Target, a DUF1257 domain-containing protein from a Deltaproteobacteria bacterium: MSKIVTIQTEFRDGVVLKDTLESLGYRVEEEGENALSARKGRATLLTFRRRSSGTFETLVDIERSHNDTLDEIKQRYAMLKILEETEKAGFSCVKQEVDGERNLKLVVRKWQAA

Starting binder, a nanobody (VHH) of 122 residues: QVQLQESGGGLVQAGDSLRLSCTTSGSTYSIYRTGWFRQAPGEEREFGASITRISIARYADSVKGRFTISRDNAKNTVYLQMNSLKAEDTAVYYCAAITGYVVLRLEDVDYWGQGTQVTVSS

Computed backbone of the complex, before any changes:
Amino acid sequence: MSKIVTIQTEFRDGVVLKDTLESLGYRVEEEGENALSARKGRATLLTFRRRSSGTFETLVDIERSHNDTLDEIKQRYAMLKILEETEKAGFSCVKQEVDGERNLKLVVRKWQAA
Amino acid sequence: QVQLQESGGGLVQAGDSLRLSCTTSGSTYSIYRTGWFRQAPGEEREFGASITRISIARYADSVKGRFTISRDNAKNTVYLQMNSLKAEDTAVYYCAAITGYVVLRLEDVDYWGQGTQVTVSS
């Protein structure tokens, strides 16, 4: 018997959320501006629905869920929001590294055309 | 794993407009930036424009104000609208993409299209 739980998130930006999920290898289907479904492989399905507060909630089958999956999504979302803000401010990423602990490190500089 | 296909090149006269398309296919989820380089005869490839998946665009100074890059996510396609074309814009235009988040630089490009010729006659 499956048990479905609703988990609240801090995600507000559906465009960035979609980009986050796609960058992690999910195939994303949008249902208007307020719902996303994301699939990876044969068995993984994530569902996000926007609440009246403006943040998304996700539906999780707790017998099949992996807590590190949502943590990975949260981390990538936060990084992409920061990258978007820094690029809008006139900076761009000139170097990236992944360390042995899977941390993504970005070096940004003020963008200059060549 | 990722394929880039350009289209829309051709012969036009100075002052004309032309729109190039770059369609991506395959494992596209790793591509954050897509853009365009161009190569005139006897020259090195040079950066033209790039766009992120969240539609932040960058331009070389030589095309800024005349070219506009855009994207259509439903079609996995990036467009380059080229207005007020000059003879100096004559080149083969290559779609390019990079894995990861660094700016689109010639030495870091991971995927290239085959190129489409743009010729601007006076």

The site on the target had a helical part and a strand part. The helices presented acidic residues (Asp19, Glu22, Glu84, Glu87) alongside hydrophobic ones (Val15, Val16, Met79, Leu80, Leu83). The strand ran from Phe91 to Gln96, and a loop contributed Trp111. Residues are numbered sequentially along each chain, not by an antibody scheme.

All structures and outcomes here came from a structure prediction model, not from measurement, and real binding may differ. Each mutant was built on and compared with the incumbent, the best design up to that point, which was initially the starting nanobody.

## Mutant 1: Val103→Phe

Val103, in the binder's CDR3, rested against target Ser92 and formed a backbone-to-backbone hydrogen bond with target Cys93. With phenylalanine there, the modelled interface deteriorated. The ring reached target Trp111 and both earlier contacts survived, so the contacts did not explain the result. Valine's β-branched side chain favors an extended backbone and may have suited pairing with the target strand better.

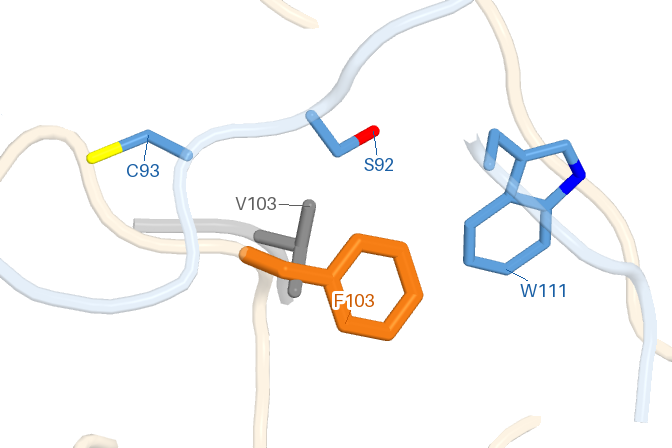
Val103→Phe beside target Ser92, Cys93 and Trp111, with the old side chain gray, the new one orange and target residues blue. Dashes in these pictures mark polar contacts in a single prediction; the text counts only contacts that most of the models share.

## Mutant 2: Tyr59→Thr + Val102→Gln

In CDR2, Tyr59 only grazed target Trp111 and Ala113. In CDR3, Val102 lay against target Val94, Lys95 and Gln96 and hydrogen-bonded to Gln96 through its backbone. The pair of substitutions made the modelled interface deteriorate.

Thr59 made no lasting contact. Gln102 kept the backbone bond but exchanged valine's packing for contact with target Cys93, while binder Tyr101 gained a hydrogen bond to target Ser23. A flexible, polar side chain may have covered the strand less well, though neither substitution was tested alone.

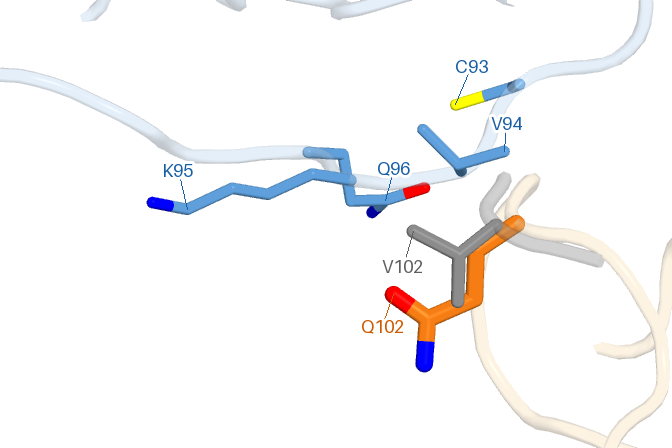
Val102→Gln with target Cys93, Val94, Lys95 and Gln96.

## Mutant 3: Ile56→His + Tyr101→Gln

Ile56 in CDR2 leaned on target Glu84 and Glu87. Tyr101 in CDR3 sat against target Leu80, Leu83 and Leu104, with a backbone hydrogen bond to target Gln96. The modelled interface deteriorated sharply, and the nanobody could no longer be placed with confidence. Both substitutions made a packing side chain more polar. Losing an aromatic ring among leucines was a plausible cause, but the pair could not settle that.

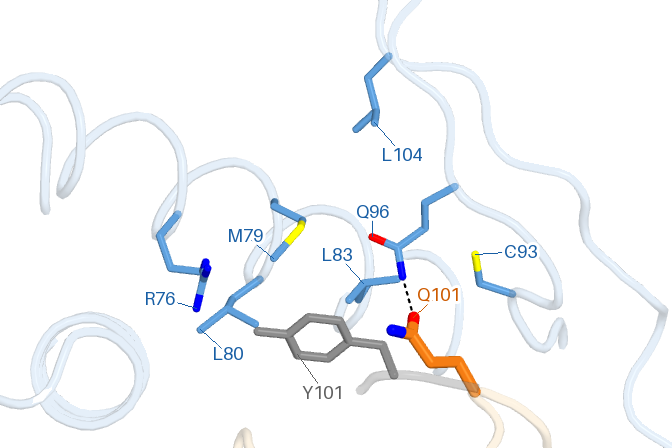
Tyr101→Gln among target residues including Leu80, Leu83, Gln96 and Leu104.

## Mutant 4: Arg105→Tyr

Arg105 in CDR3 donated a hydrogen bond to the backbone of target Val94. A large deterioration of the modelled interface followed its replacement, leaving no reliable binding arrangement. That bond seemed too little to account for so much. Arginine's charge or its influence on the shape of CDR3 may also have mattered.

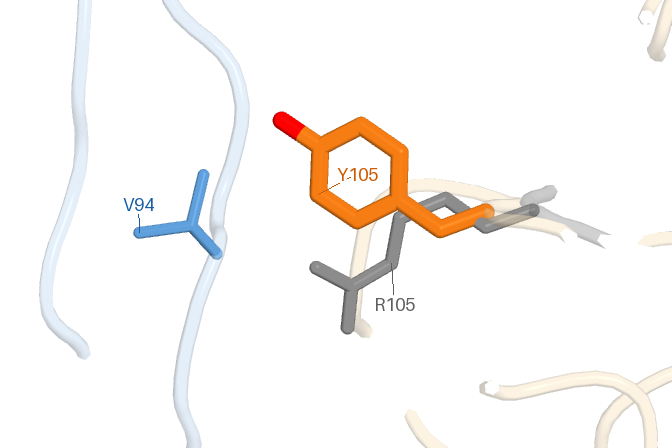
Arg105→Tyr near target Val94.

## Mutant 5: Thr52→Ser

Thr52 in CDR2 made only glancing contact with target Glu87. The substitution removed just a methyl group, and the modelled interface deteriorated. Ser52 brushed Glu87 as before, but binder Tyr101 lost its packing against target Leu80. The effect was probably indirect, with the methyl helping to hold the binding loops in position.

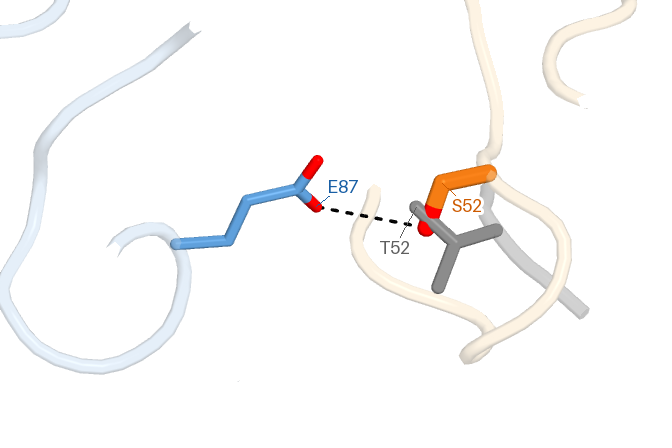
Thr52→Ser next to target Glu87.

## Mutant 6: Gly100→Arg

Gly100 in CDR3 scarcely met target Gln96. The modelled interface deteriorated when it became arginine, even though the new side chain packed against Gln96. Glycine permits backbone angles that other residues disfavor, and the loop may have needed that freedom to present the residues that followed.

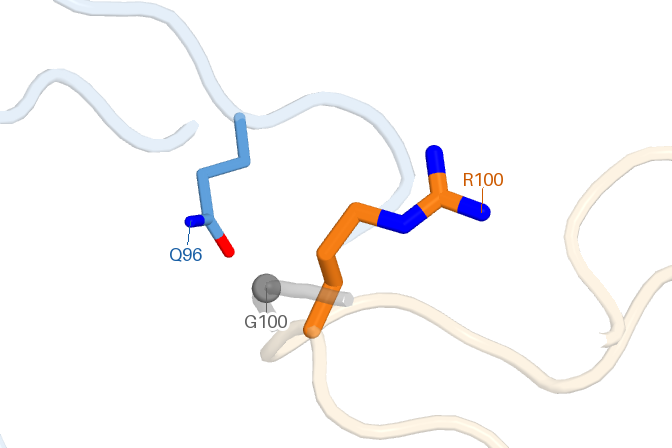
Gly100→Arg beside target Gln96.

## Mutant 7: Ile56→Pro + Gly100→Ser

Binder Ile56 covered part of target Glu84 and Glu87, while binder Gly100 lay just within reach of target Gln96. Changing both brought a deterioration of the modelled interface.

Pro56 had no persistent contact, and Ser100 remained marginal. Binder Ile54 gained packing on target Leu80, and binder Ser55 gained packing and a hydrogen bond with target Glu87, suggesting that CDR2 had shifted. These gains apparently did not offset the loss of isoleucine's packing, glycine's flexibility, or both.

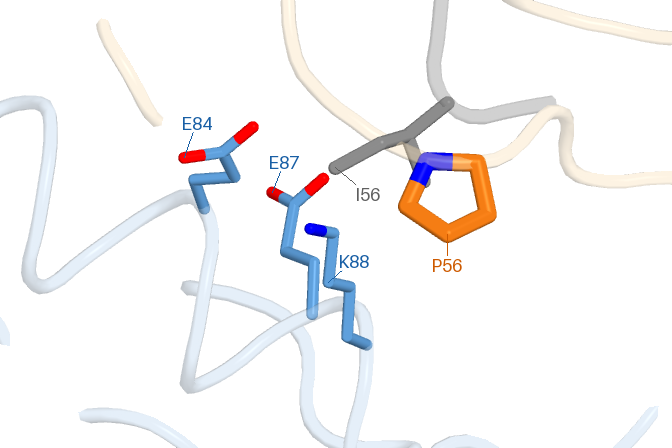
Ile56→Pro with target Glu84, Glu87 and Lys88.

## Mutant 8: Tyr29→Leu + Arg58→Pro

Tyr29 in CDR1 lightly touched target Glu22 and Ser23. Arg58 in CDR2 hydrogen-bonded to target Ser92 and to the backbone of target Glu87 and Phe91, and it also lay against target Trp111. Here the modelled interface deteriorated severely, with no dependable placement of the binder. Proline could supply none of arginine's hydrogen bonds and may have distorted the backbone, although Leu29 could have contributed too.

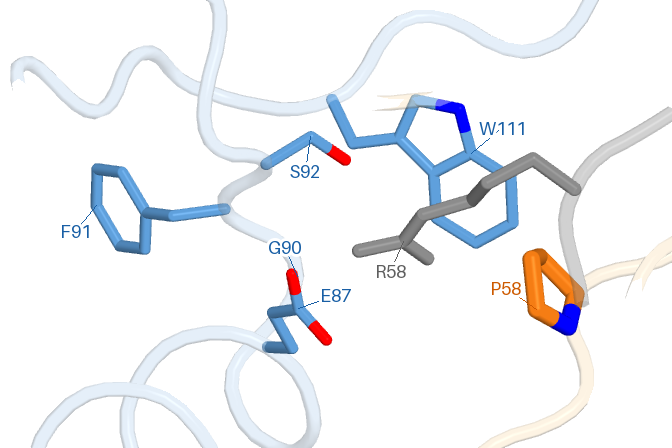
Arg58→Pro with target Glu87, Gly90, Phe91, Ser92 and Trp111.

## Mutant 9: Ile54→Tyr + Arg58→Val

Ile54 in CDR2 packed against target Glu84, and binder Arg58 held its hydrogen-bond network where the target's helix gave way to strand. In this mutant the modelled interface deteriorated.

Tyr54 spread across target Val16, Asp19 and Glu84 and hydrogen-bonded to Asp19. Binder Tyr32 gained a hydrogen bond to target Glu87, and framework Phe47 met target Ala113. Val58, however, only skimmed Ala113. Losing the arginine network probably outweighed the additions, though the tyrosine's own effect remained unknown.

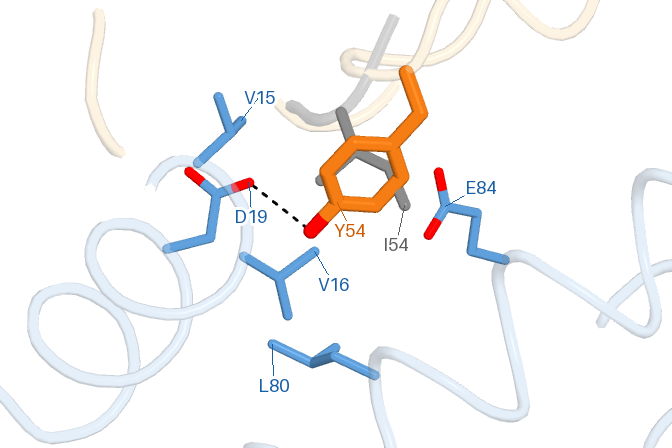
Ile54→Tyr with target Val15, Val16, Asp19, Leu80 and Glu84.

## Mutant 10: Tyr101→Asn

This substitution changed only binder Tyr101, which lay against target Leu80, Leu83 and Leu104. The modelled interface deteriorated greatly, and no trustworthy complex emerged. Asparagine could in principle make the same backbone bond to target Gln96, so the likelier problem was a side chain too short and polar to cover the leucines.

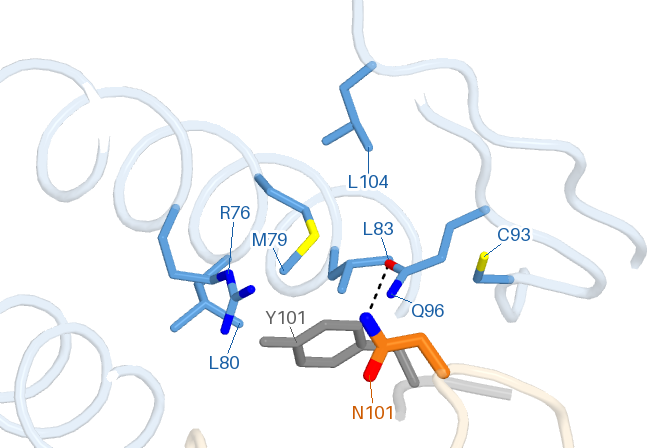
Tyr101→Asn with target Met79, Leu80, Leu83, Gln96 and Leu104.

## Mutant 11: Tyr101→His

Histidine put a different aromatic ring where binder Tyr101 had met the target's leucine patch. The result was a steep deterioration of the modelled interface, with the binder's position left uncertain. Like asparagine and glutamine, histidine is smaller and more polar than tyrosine. The patch therefore seemed to need a broad hydrophobic face, which aromaticity alone did not provide.

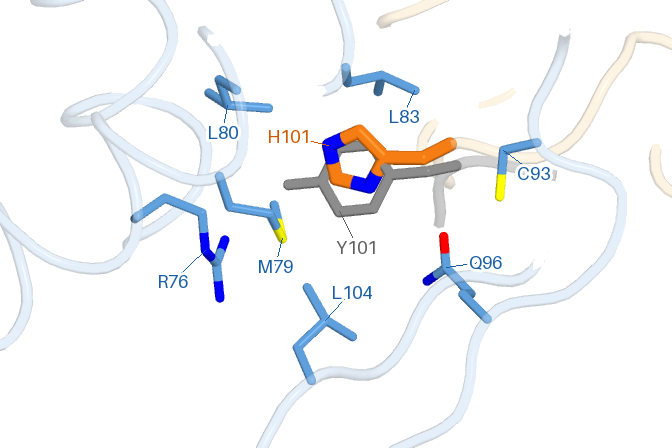
Tyr101→His near target Leu80, Leu83, Gln96 and Leu104.

## Mutant 12: Val102→Thr + Val103→Pro

These adjacent CDR3 valines ran along the target strand, with backbone hydrogen bonds to target Gln96 and Cys93, respectively. Replacing both caused the modelled interface to deteriorate drastically, and no convincing docked structure remained. Proline lacks an amide hydrogen and pairs poorly with strands, while threonine keeps valine's shape but adds polarity. Proline was the likelier cause, but it was not isolated.

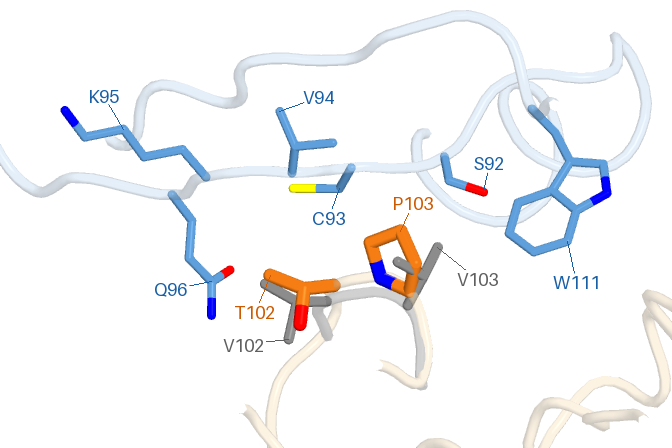
Val102→Thr + Val103→Pro along target Ser92 to Gln96, with target Trp111.

## Mutant 13: Ile54→Leu

Binder Ile54, which rested on target Glu84, was exchanged for its isomer. The modelled interface improved. Leu54 kept Glu84 and also reached target Val15, Val16 and Asp19. Leucine branches one carbon farther from the backbone, which probably let it extend to the hydrophobic valines on the neighboring helix. This mutant became the incumbent.

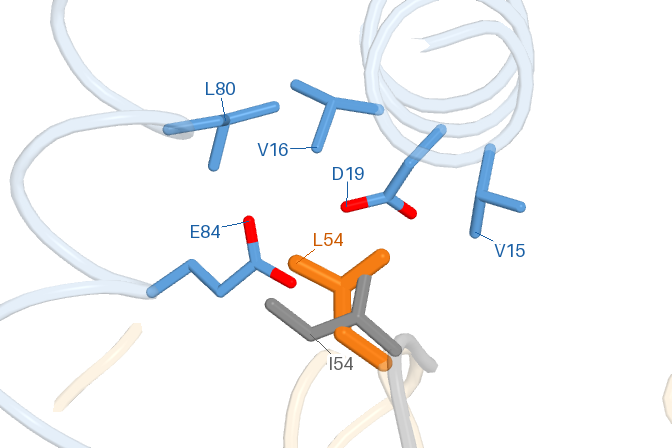
Ile54→Leu with target Val15, Val16, Asp19, Leu80 and Glu84.

## Mutant 14: Tyr29→Arg + Arg53→Lys

In the Leu54 incumbent, Tyr29 lay against target Glu22 and Gly25. Arg53 in CDR2 both packed on target Asp19 and formed a salt bridge with it. Relative to that design, the modelled interface deteriorated.

Arg29 contacted target Glu22 and Arg27, which brought like charges together. Lys53 formed a salt bridge with Glu22 and no longer engaged Asp19. Either the repulsion or the loss of arginine's flat, two-pronged grip on the aspartate could have been responsible.

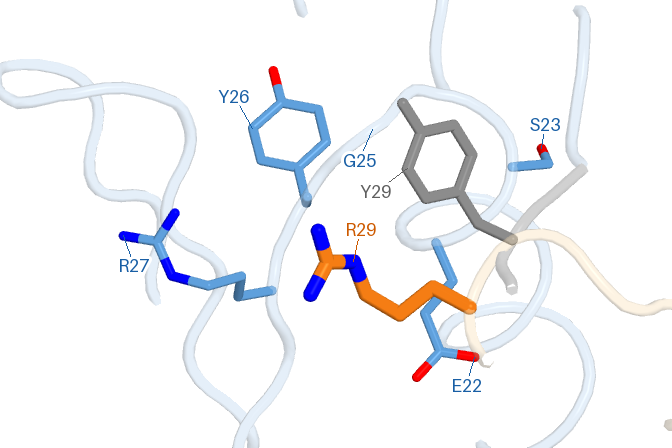
Tyr29→Arg with target Glu22, Ser23, Gly25, Tyr26 and Arg27.

## Mutant 15: Tyr32→His

Tyr32 in CDR1 packed against target Leu83. With histidine in its place, the modelled interface deteriorated markedly and the nanobody had no well-defined position. As at binder position 101, a smaller, more polar ring probably covered the hydrophobic helix surface poorly.

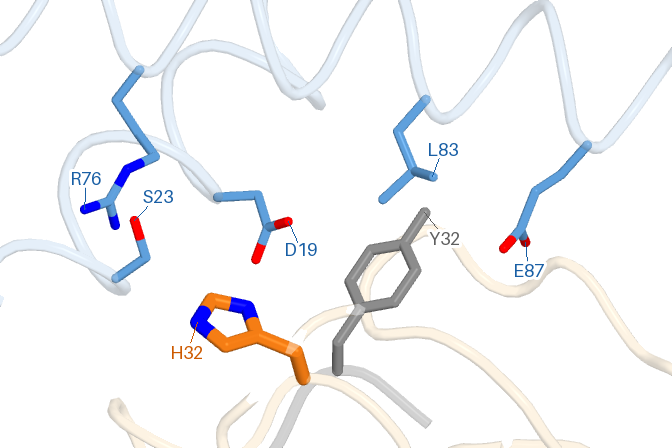
Tyr32→His with target Asp19, Ser23, Arg76, Leu83 and Glu87.

## Mutant 16: Tyr29→Leu + Val102→Ala

Binder Tyr29 contacted target Glu22 and Gly25, and binder Val102 covered target Val94, Lys95 and Gln96. Shrinking both led to a major deterioration of the modelled interface, without a credible binding mode. Alanine offers less packing surface and favors strands less than valine does. However, Tyr29→Leu had also been present in the large decline of mutant 8, so the cause remained ambiguous.

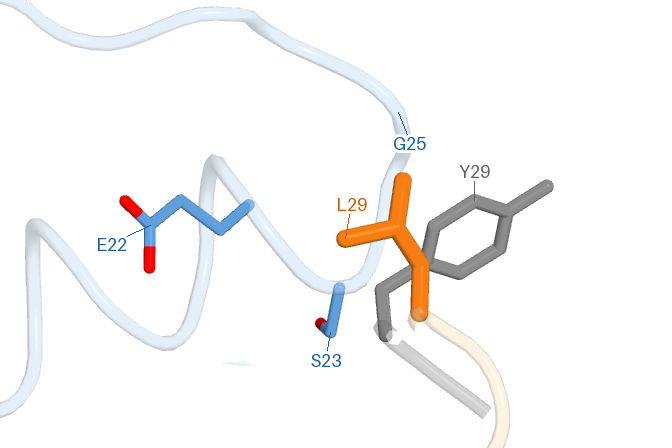
Tyr29→Leu near target Glu22, Ser23 and Gly25.

## Mutant 17: Arg33→Tyr + Tyr59→His

Arg33 in CDR1 formed a salt bridge with target Glu87, and Tyr59 in CDR2 just brushed target Trp111. Together the substitutions improved the modelled interface, and both were carried forward.

Tyr33 hydrogen-bonded to Glu87 and packed against it, as binder Thr52 and Arg58 now also packed there. His59 remained peripheral. Binder Tyr29 lost contact with target Gly25, binder Tyr101 lost contact with target Leu106, and binder Arg105 lost its bond to target Val94. Closer enclosure of Glu87 was the likeliest explanation for the gain, but no mutant separated Tyr33 from His59.

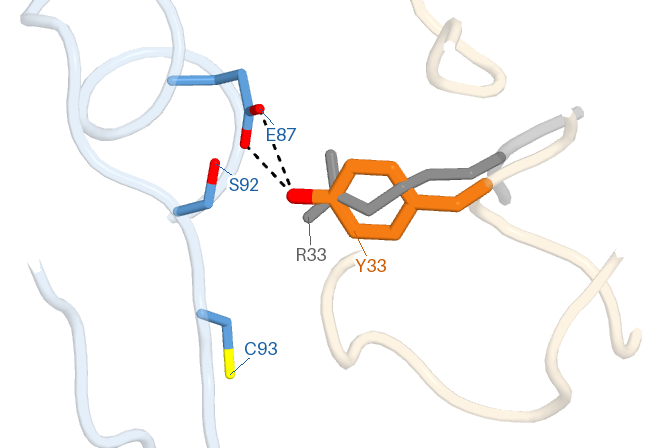
Arg33→Tyr with target Glu87, Ser92 and Cys93.

## The resulting design

Mutant 17 was the best design overall, carrying Arg33→Tyr + Ile54→Leu + Tyr59→His: QVQLQESGGGLVQAGDSLRLSCTTSGSTYSIYYTGWFRQAPGEEREFGASITRLSIARHADSVKGRFTISRDNAKNTVYLQMNSLKAEDTAVYYCAAITGYVVLRLEDVDYWGQGTQVTVSS

Its modelled interface was greatly improved over that of the starting nanobody, although the prediction was only moderately confident.

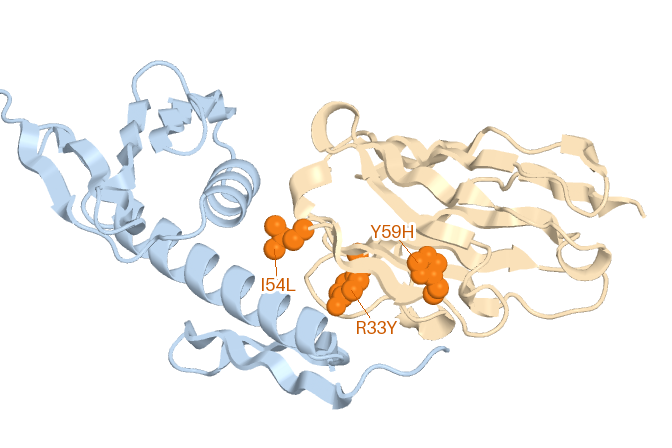
The final complex, with the target pale blue, the binder pale orange and the side chains that differ from the start as orange spheres.

## What the predictions favored

On the target's hydrophobic helix surface, the predictions favored large aromatic side chains: binder Tyr101 against Met79, Leu80 and Leu83, and binder Tyr32 against Leu80 and Leu83. Smaller, polar replacements were highly unfavorable at both positions. Leucine at binder position 54 was preferred to isoleucine, apparently for its reach toward target Val16.

Along target Ser92 to Gln96, the predictions favored compact, β-branched valines at binder positions 102 and 103, with CDR3 backbone hydrogen bonds to target Cys93 and Gln96.

The acidic residues were best served by packing combined with polar bonds. Binder Arg53 paired with target Asp19. Binder Tyr33, Thr52, Ile56 and Arg58 surrounded target Glu87, with Arg58 forming a salt bridge to it and also reaching target Trp111 and the backbone of target Phe91. Support for Tyr33, Arg53, Ile56, Arg58 and Val102 came only from paired substitutions.

The predictions also favored keeping binder Thr52, Gly100 and Arg105, despite their sparse contacts. Every mutant that introduced proline into a binding loop fared worse, though each carried another substitution. Adding bulk for the sake of another contact, as with binder Phe103 or Arg100, was likewise disfavored.